Researcher: The target is an ASCH domain-containing protein. Its site combines acidic loops with strands bearing tryptophans, and the binder is an antibody Fv.

Target: MKVLNLIIKQKYFDAILAGRKVQEFREVRPTTIKKLLQLDADGFEVEDEHGNAQPIKYDAIQFYVGYNKDRDSALVEVLGAHCEVFVDADGNPITYEYGKDKGGNPLEWWAEQVVYDLGKVLSHNIRDKSKTI

Starting binder: VH: DVQLQESGPSLVKPSQTLSLTCSVTGDYSLRARRSWIRKFPGNRLEYMGYVTYNGRARYNPSLKSRISITRDTSKNQYYLDLNSVTTEDTATYYCANRRPRYWGQGTLVTVSA VL: DIVLTQSPATLSVTPGNSVSLSCRASQSVEDRLHWYQQKSHESPRLLIKYADTLASGIPSRFRGRGRGTRFRLSINSVETEDFGMYFCQQSYKSPRTFGGGTKLEIK

Folding the sequences together gives this model.
């Protein structure tokens, strides 16, 4: 089982457990790309037959609410994933600059995210808040 | 479907820079890797290198000091510059997309005094 | 560089017979090996991607197999339009490389 570990705010964690939130979104940036997208030996995005980046195939996401040792957590099934490119009103990719090529020209990255389709909650560990009163 | 077309000179003198343009139409996918491949006399193919949608590139080490592959997103074009050519650079030059799946028609470039 | 060695260099066949072309890699390329056909005065055409998957529009008489270092392209019941050059190409490691080719010609 391949598991992606993510930190999430309590609001969204609760929505996942309640079944109100069925998708999770994570922006792809040069610093997170290795964790989110399949890369080739050159470290560049593997594309599908339509030219879209391919997400790493995770079986589940382990969500944590913050960094405390007794934090709420849940293991949630991943039914599928795809990569989306943010576009402007004309349908052109929205871009940002990060890094430079060997000639000193800025590299122009597409603004994109991975969309995870969430399935059932496989397990959870929820702090008993009734004891804090 | 994707269409690629090479353009540039058919004759280049030794020591000059060979410059070619690939124009892409049809497939709007700008993520596809933009490659240059050449075929020498005797049917030997050489993958020269590629540039990605955002300008990152990889080159064949045999050409690394002489080759540059760049792109112009606004024109949907990409370019090959090969410096300091010799008669051994005489070949048919193809631009290509993806692994490659799509190939241009090829352009013969002769390097001769 | 990963060297791809194709054999035989030339293969003469009577239409209707079946043939098998070999491509050997100097190190494992997993399944990242592709086959191209190039007829006279044409650009190369992708036949097989990822060792065994037919490209769109390619007849089912073409079949790829292999993984790692040894790959084969089979053509069942060769037709007259199949004559030409066949190249393997790896996309596992930079630089991407081609085999030296196999010429398929009429016997």
């Amino acid at each position: 089982m391949k598991v992606l570990n993510l930190i999430i705010k309590q609001k969204y964690f609760d929505a996942i457990l309640a079944g109100r939130k069925v998708q999770e979104f994570r922006e792809v940036r040069p610093t997170t790309i290795k964790k989110l997208l399949q890369l080739d030996a050159d470290g560049f995005e593997v594309e599908d037959e339509h030219g879209n980046a391919q997400p790493i195939k995770y079986d589940a996401i382990q969500f944590y609410v913050g960094y405390n040792k007794d934090r709420d957590s849940a293991l949630v099934e991943v039914l599928g994933a795809h990569c989306e490119v943010f576009v402007d009103a004309d349908g052109n990719p929205i871009t940002y600059e990060y890094g430079k090529d060997k000639g000193g020209n800025p590299l122009e990255w597409w603004a994109e995210q991975v969309v995870y389709d969430l399935g059932k909650v496989l397990s959870h560990n929820i702090r008993d808040k009734s004891k804090t009163i | 479907d994707v269409q690629l077309q090479e353009s540039g000179p058919s004759l280049v003198k030794p020591s000059q820079t060979l410059s070619l343009t690939c124009s892409v139409t049809g497939d709007y996918s700008l993520r596809a890797r933009r490659s240059w491949i050449r075929k020498f006399p005797g049917n030997r193919l050489e993958y020269m290198g590629y540039v990605t949608y955002n300008g990152r590139a990889r080159y064949n080490p045999s050409l690394k000091s002489r080759i540059s592959i760049t792109r112009d997103t606004s024109k949907n074009q990409y370019y090959l510059d090969l410096n300091s050519v010799t008669t051994e650079d005489t070949a048919t030059y193809y631009c290509a997309n993806r692994r490659p799946r799509y190939w241009g028609q090829g352009t013969l470039v002769t390097v001769s005094a | 560089d990963i060297v791809l060695t194709q054999s035989p260099a030339t293969l003469s066949v009577t239409p209707g017979n079946s043939v098998s072309l070999s491509c050997r890699a100097s190190q494992s390329v997993e399944d990242r090996l592709h086959w191209y056909q190039q007829k006279s005065h044409e650009s190369p055409r992708l036949l097989i991607k990822y060792a065994d998957t037919l490209a769109s529009g390619i007849p089912s008489r073409f079949r790829g197999r292999g993984r790692g270092t040894r790959f084969r392209l089979s053509i069942n019941s060769v037709e007259t339009e199949d004559f030409g050059m066949y190249f393997c190409q790896q996309s596992y490691k930079s630089p991407r490389t081609f085999g030296g080719g196999t010429k398929l010609e009429i016997k």

How do they meet?

Modeller: All structures and binding effects here come from computation, not experiment. Numbering runs sequentially along each chain. Heavy CDR-H1 and CDR-H2 make most of the contacts, lying against target F44, W109 and W110 and pairing arginines with nearby acids.

Researcher: Heavy R31 rests against target G51 and W110 and forms a salt bridge with E112. Heavy R31L would impair recognition. True?

Modeller: True, predicted recognition is severely impaired, and no reliable pose emerges. Leucine probably cannot replace arginine's reach and charge. The starting design remains the running best.

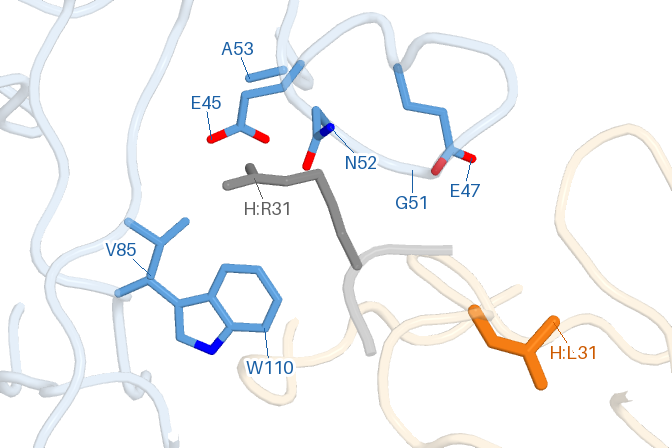
Heavy R31L is overlaid on the earlier pose near target G51 and W110, with the old side chain gray, the new one orange and target residues blue. Each close-up shows one of several predicted models, with close polar atoms joined by dashes; the discussion ignores those that don't recur across predictions.

Researcher: Should heavy T52V+R98K be avoided? The threonine contacts target F44, and the arginine hydrogen-bonds to target E49's backbone.

Modeller: No, the pair boosts predicted binding and is carried forward. Both new residues only graze those partners. Heavy R31 gains target E47, while heavy R33 loses its contacts with target F44 and E45. These changes don't explain the gain, and neither swap can take sole credit.

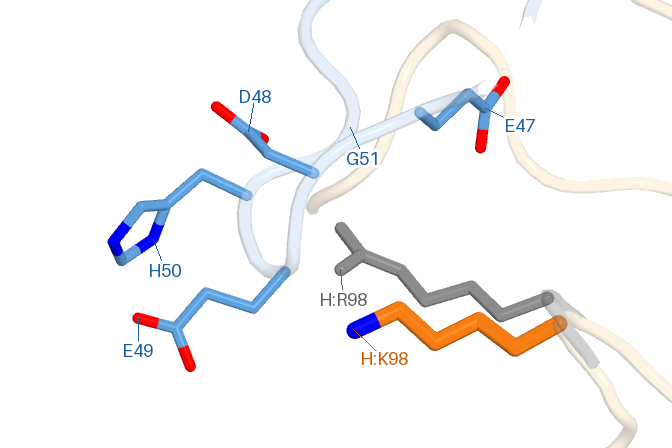
Heavy R98K is shown near target E49 and H50.

Researcher: I'm considering heavy R33K+N54E. The arginine pairs with target D40, and the asparagine lies against target E108, bonded backbone to backbone. Better or worse than the running best?

Modeller: Much worse; predicted binding drops, with no dependable pose. Glutamate may repel target E108, or lysine may fit the acidic loop less well.

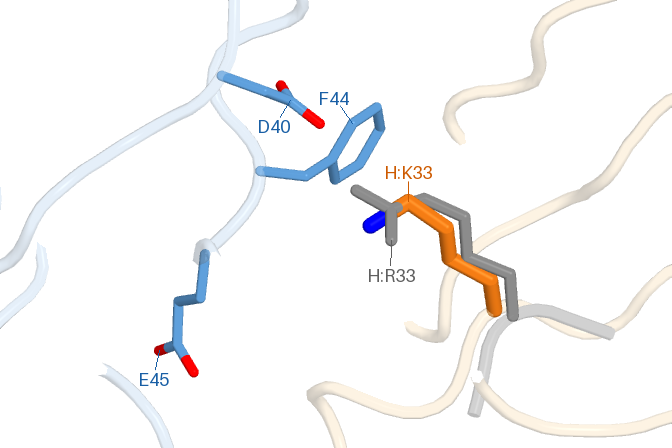
Heavy R33K is shown with target D40, F44 and E45.

Researcher: Heavy Y50 hydrogen-bonds to target D42 and leans on F44, while light Y92 skims target A41. Would heavy Y50M + light Y92D impair recognition?

Modeller: Yes, modelled recognition is impaired. Methionine keeps target F44 but loses the bond to D42, and aspartate still skims A41. Heavy R56 loses target L107, though some contacts form elsewhere. Losing the heavy tyrosine's hydroxyl could be the cost, as could adding an acid near an acidic loop.

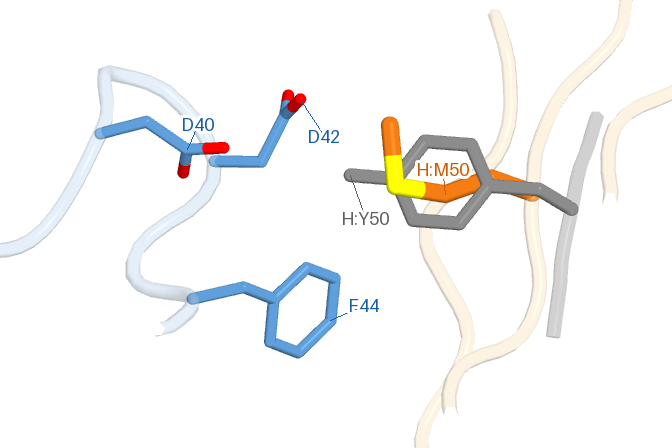
Heavy Y50M is shown with target D40, D42 and F44.

Researcher: Should I avoid heavy Y50G+G55A? It replaces that same tyrosine and a glycine that brushes target D101 and L107.

Modeller: Yes, predicted binding drops sharply, and the pose is uncertain. Removing the ring presumably leaves a gap beside target F44, and alanine may strain a loop that needs glycine's flexibility.

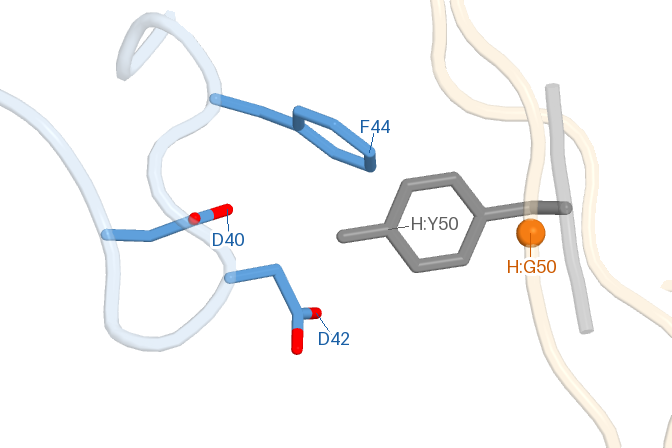
Heavy Y50G is shown with target D40, D42 and F44.

Researcher: Heavy R58 sits against target D42, making a salt bridge and a hydrogen bond to its backbone. If I order heavy R58K, should I expect better or worse binding?

Modeller: Better; predicted binding improves, and the swap joins the running best. Lysine stays against target D42 but makes neither polar interaction, so the contacts leave the improvement unexplained.

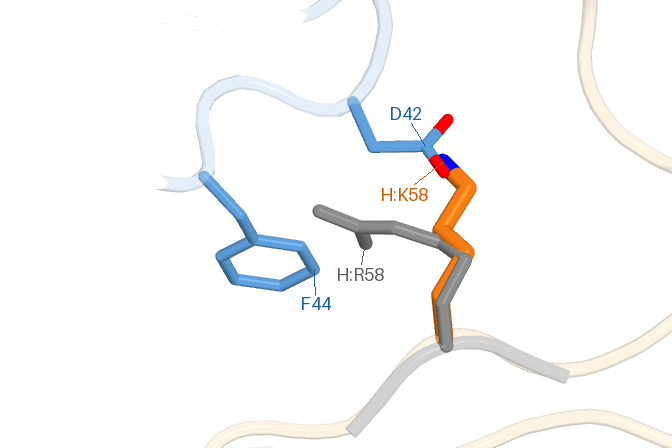
Heavy R58K is shown beside target D42 and F44.

Researcher: Heavy A32 grazes target E47, and heavy Y59 rests on target K102. Heavy A32V+Y59N would impair recognition. True?

Modeller: True, computed recognition suffers. Valine still only grazes target E47, asparagine finds no lasting partner, and heavy I67 loses its backbone hydrogen bond to target K102. The tyrosine ring may hold that lysine in place.

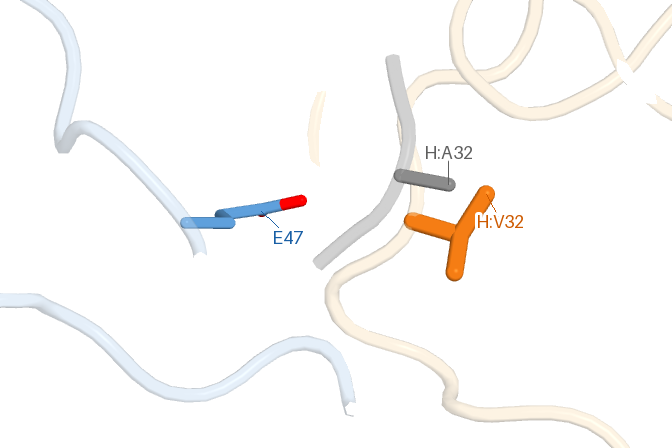
Heavy A32V is shown near target E47.

Researcher: Is heavy S29M + heavy Y53H + light D52S one to avoid? The serine brushes target E47 and G51. The tyrosine lies against target W109 and W110, hydrogen-bonding to the latter's backbone. The aspartate has no stable target contact.

Modeller: Not necessarily; it's predicted to be neutral, so the running best stands. Histidine keeps only the packing against target W110, and the other new residues make no lasting contact. A smaller ring seems sufficient.

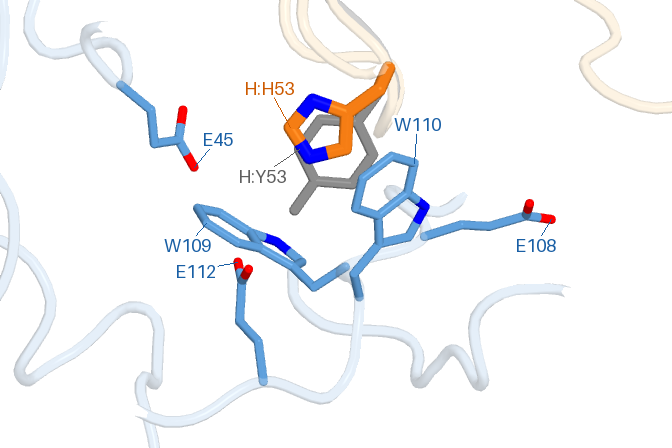
Heavy Y53H is shown with target W109 and W110.

Researcher: What about ordering just heavy S29M+Y53H, replacing the same serine and tyrosine? Better or worse?

Modeller: Neither, predicted binding is about the same, and the pair isn't kept. Histidine again meets target W110, and methionine has no steady partner. The comparison suggests light D52S matters little.

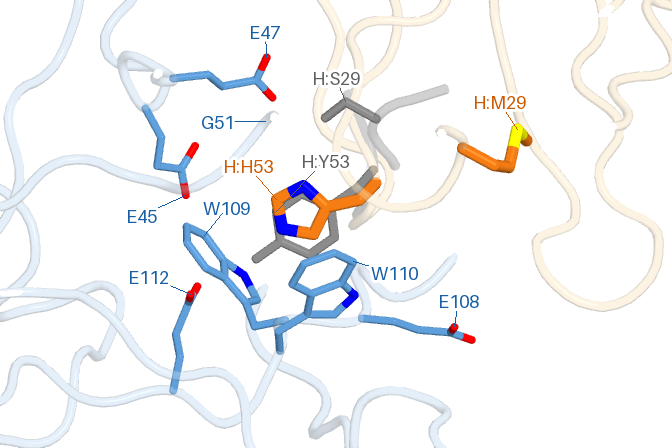
Heavy S29M+Y53H is shown with target E47, G51, W109 and W110.

Researcher: Heavy R31 now bonds to target G51's backbone, touches A53 and W110, and pairs with E112. Heavy A32 grazes target E47, while heavy N54 bonds to target E108's backbone and touches E108 and W109. Would heavy R31H+A32G+N54D impair recognition?

Modeller: Yes, predicted recognition falls steeply, leaving no trustworthy pose. Losing the arginine is a likely cause, given the leucine result, though a looser loop or an acid beside target E108 could contribute.

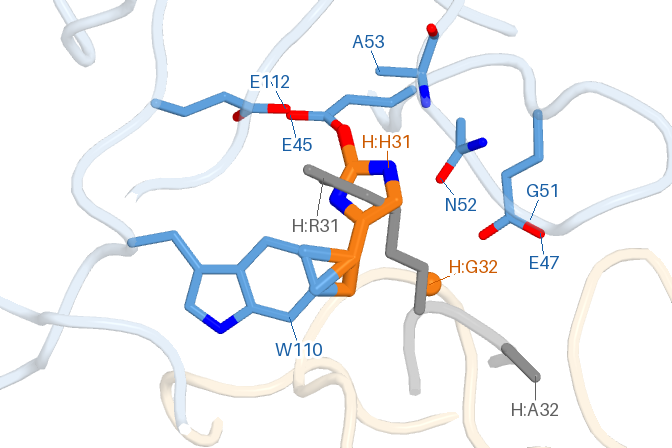
Heavy R31H+A32G is shown with target E47, G51, W110 and E112.

Researcher: Should heavy A32L+Y53F+G55A be avoided? The alanine skims target E47, the tyrosine engages W109 and W110, and the glycine brushes D101 and L107.

Modeller: Yes, expected binding drops greatly, and the binder can't be placed reliably. Since histidine is tolerated without the tyrosine's hydrogen bond, crowding from leucine or alanine seems likelier than the missing hydroxyl, but no swap is isolated.

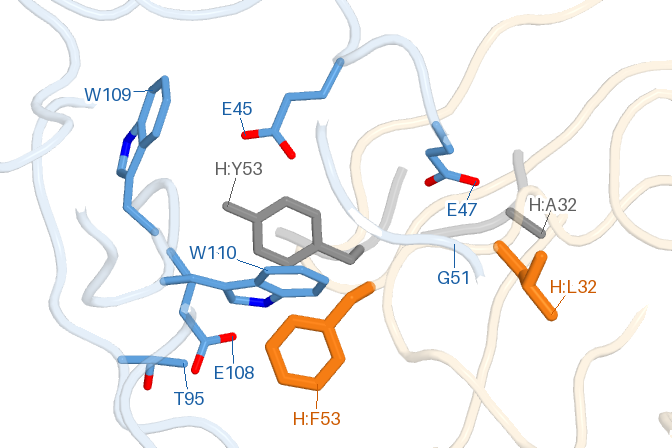
Heavy A32L+Y53F is shown with target E47, W109 and W110.

Researcher: I'm weighing heavy L30E + heavy Y50K + light Y92M. The leucine contacts target W110, the heavy tyrosine holds D42 and F44, and the light tyrosine skims A41. Better or worse?

Modeller: Far worse in the prediction. Lysine forms salt bridges with target D40 and D42 and touches F44, while glutamate still meets W110 and methionine skims A41. However, heavy N54 loses its backbone bond to target E108, heavy R56 loses target L107, and heavy Y59 loses target K102. The new charge pairs apparently cannot offset a disturbed interface, and glutamate may suit tryptophan less well than leucine does.

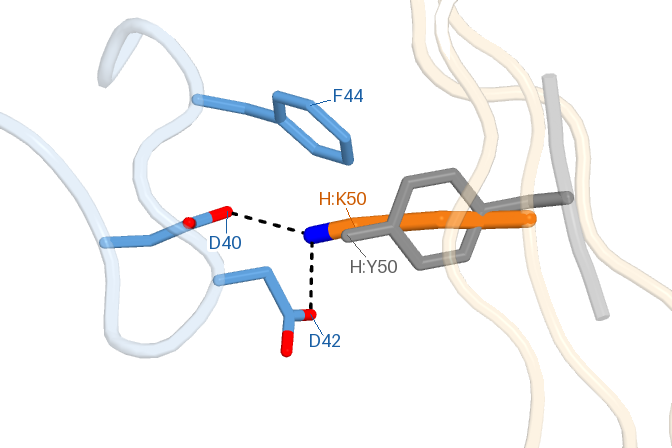
Heavy Y50K is shown with target D40, D42 and F44.

Researcher: Heavy S29M+Y53H+R99I replaces the serine near target E47 and G51, the tyrosine on W109 and W110, and a CDR-H3 arginine with no lasting target contact. It would impair recognition. True?

Modeller: Not true; predicted recognition improves, making this the running best. Methionine now rests against target H50, histidine keeps W110, and isoleucine has no steady target partner. Because the other two swaps are neutral together, heavy R99I makes the difference in this setting, perhaps by shifting the binder's loops.

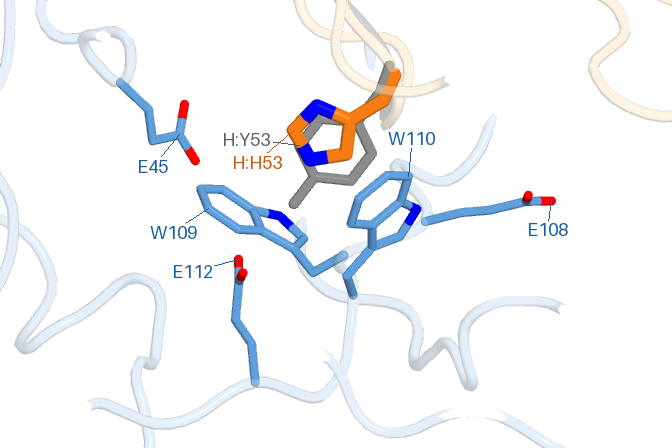
Heavy Y53H is shown among target E108, W109 and W110.

Researcher: Should I avoid heavy R33K + heavy R56L + light S94H? Heavy R33 pairs with target D40 and bonds to E45's backbone. Heavy R56 lies across target F44, L107 and W109 and pairs with E45. Light S94 hydrogen-bonds to target D42.

Modeller: Yes, modelled binding drops sharply. Lysine keeps the salt bridge and leucine keeps the packing, but both lose target E45, and histidine merely grazes D42. Heavy R31 and N54 also lose some packing. Together, those polar links to the acidic loop probably matter.

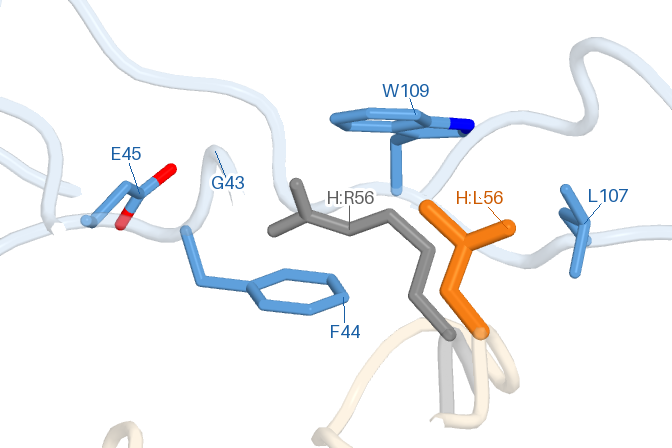
Heavy R56L is shown with target F44, E45, L107 and W109.

Researcher: Which design is best overall?

Modeller: The one carrying heavy S29M+T52V+Y53H+R58K+R98K+R99I, with the light chain unchanged. It is predicted to bind far better than the start, with a confidently modelled interface.

Final binder: VH: DVQLQESGPSLVKPSQTLSLTCSVTGDYMLRARRSWIRKFPGNRLEYMGYVVHNGRAKYNPSLKSRISITRDTSKNQYYLDLNSVTTEDTATYYCANKIPRYWGQGTLVTVSA VL: DIVLTQSPATLSVTPGNSVSLSCRASQSVEDRLHWYQQKSHESPRLLIKYADTLASGIPSRFRGRGRGTRFRLSINSVETEDFGMYFCQQSYKSPRTFGGGTKLEIK

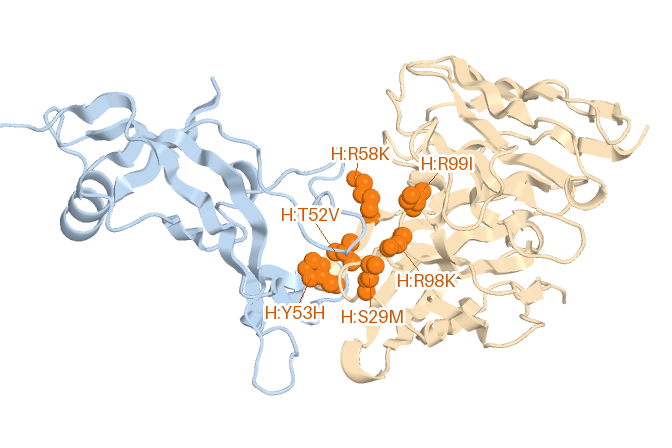
The whole final complex shows the target in pale blue, the binder in pale orange and side chains that differ from the start as orange spheres.

Researcher: What does this target want from a binder?

Modeller: The predictions favor side chains that combine packing with polar bonds. The clearest case is heavy R31, spanning target G51, W110 and E112. Combined swaps also support heavy R33 at target D40 and E45, heavy Y50 at target D42 and F44, heavy R56 at target E45 and its hydrophobic neighbours, and heavy Y59 at target K102. Heavy L30 and either tyrosine or histidine at heavy 53 cover target W110, while light S94 offers target D42 a hydroxyl.

They also favor lysine at heavy 58, the heavy V52 and K98 pair, and heavy I99 alongside M29 and H53. They disfavor replacing heavy R31 or Y50 and, less certainly, acids at heavy 30 or 54 and changes to heavy A32 or G55. Extra salt bridges alone don't ensure better predicted binding, even at this acidic site.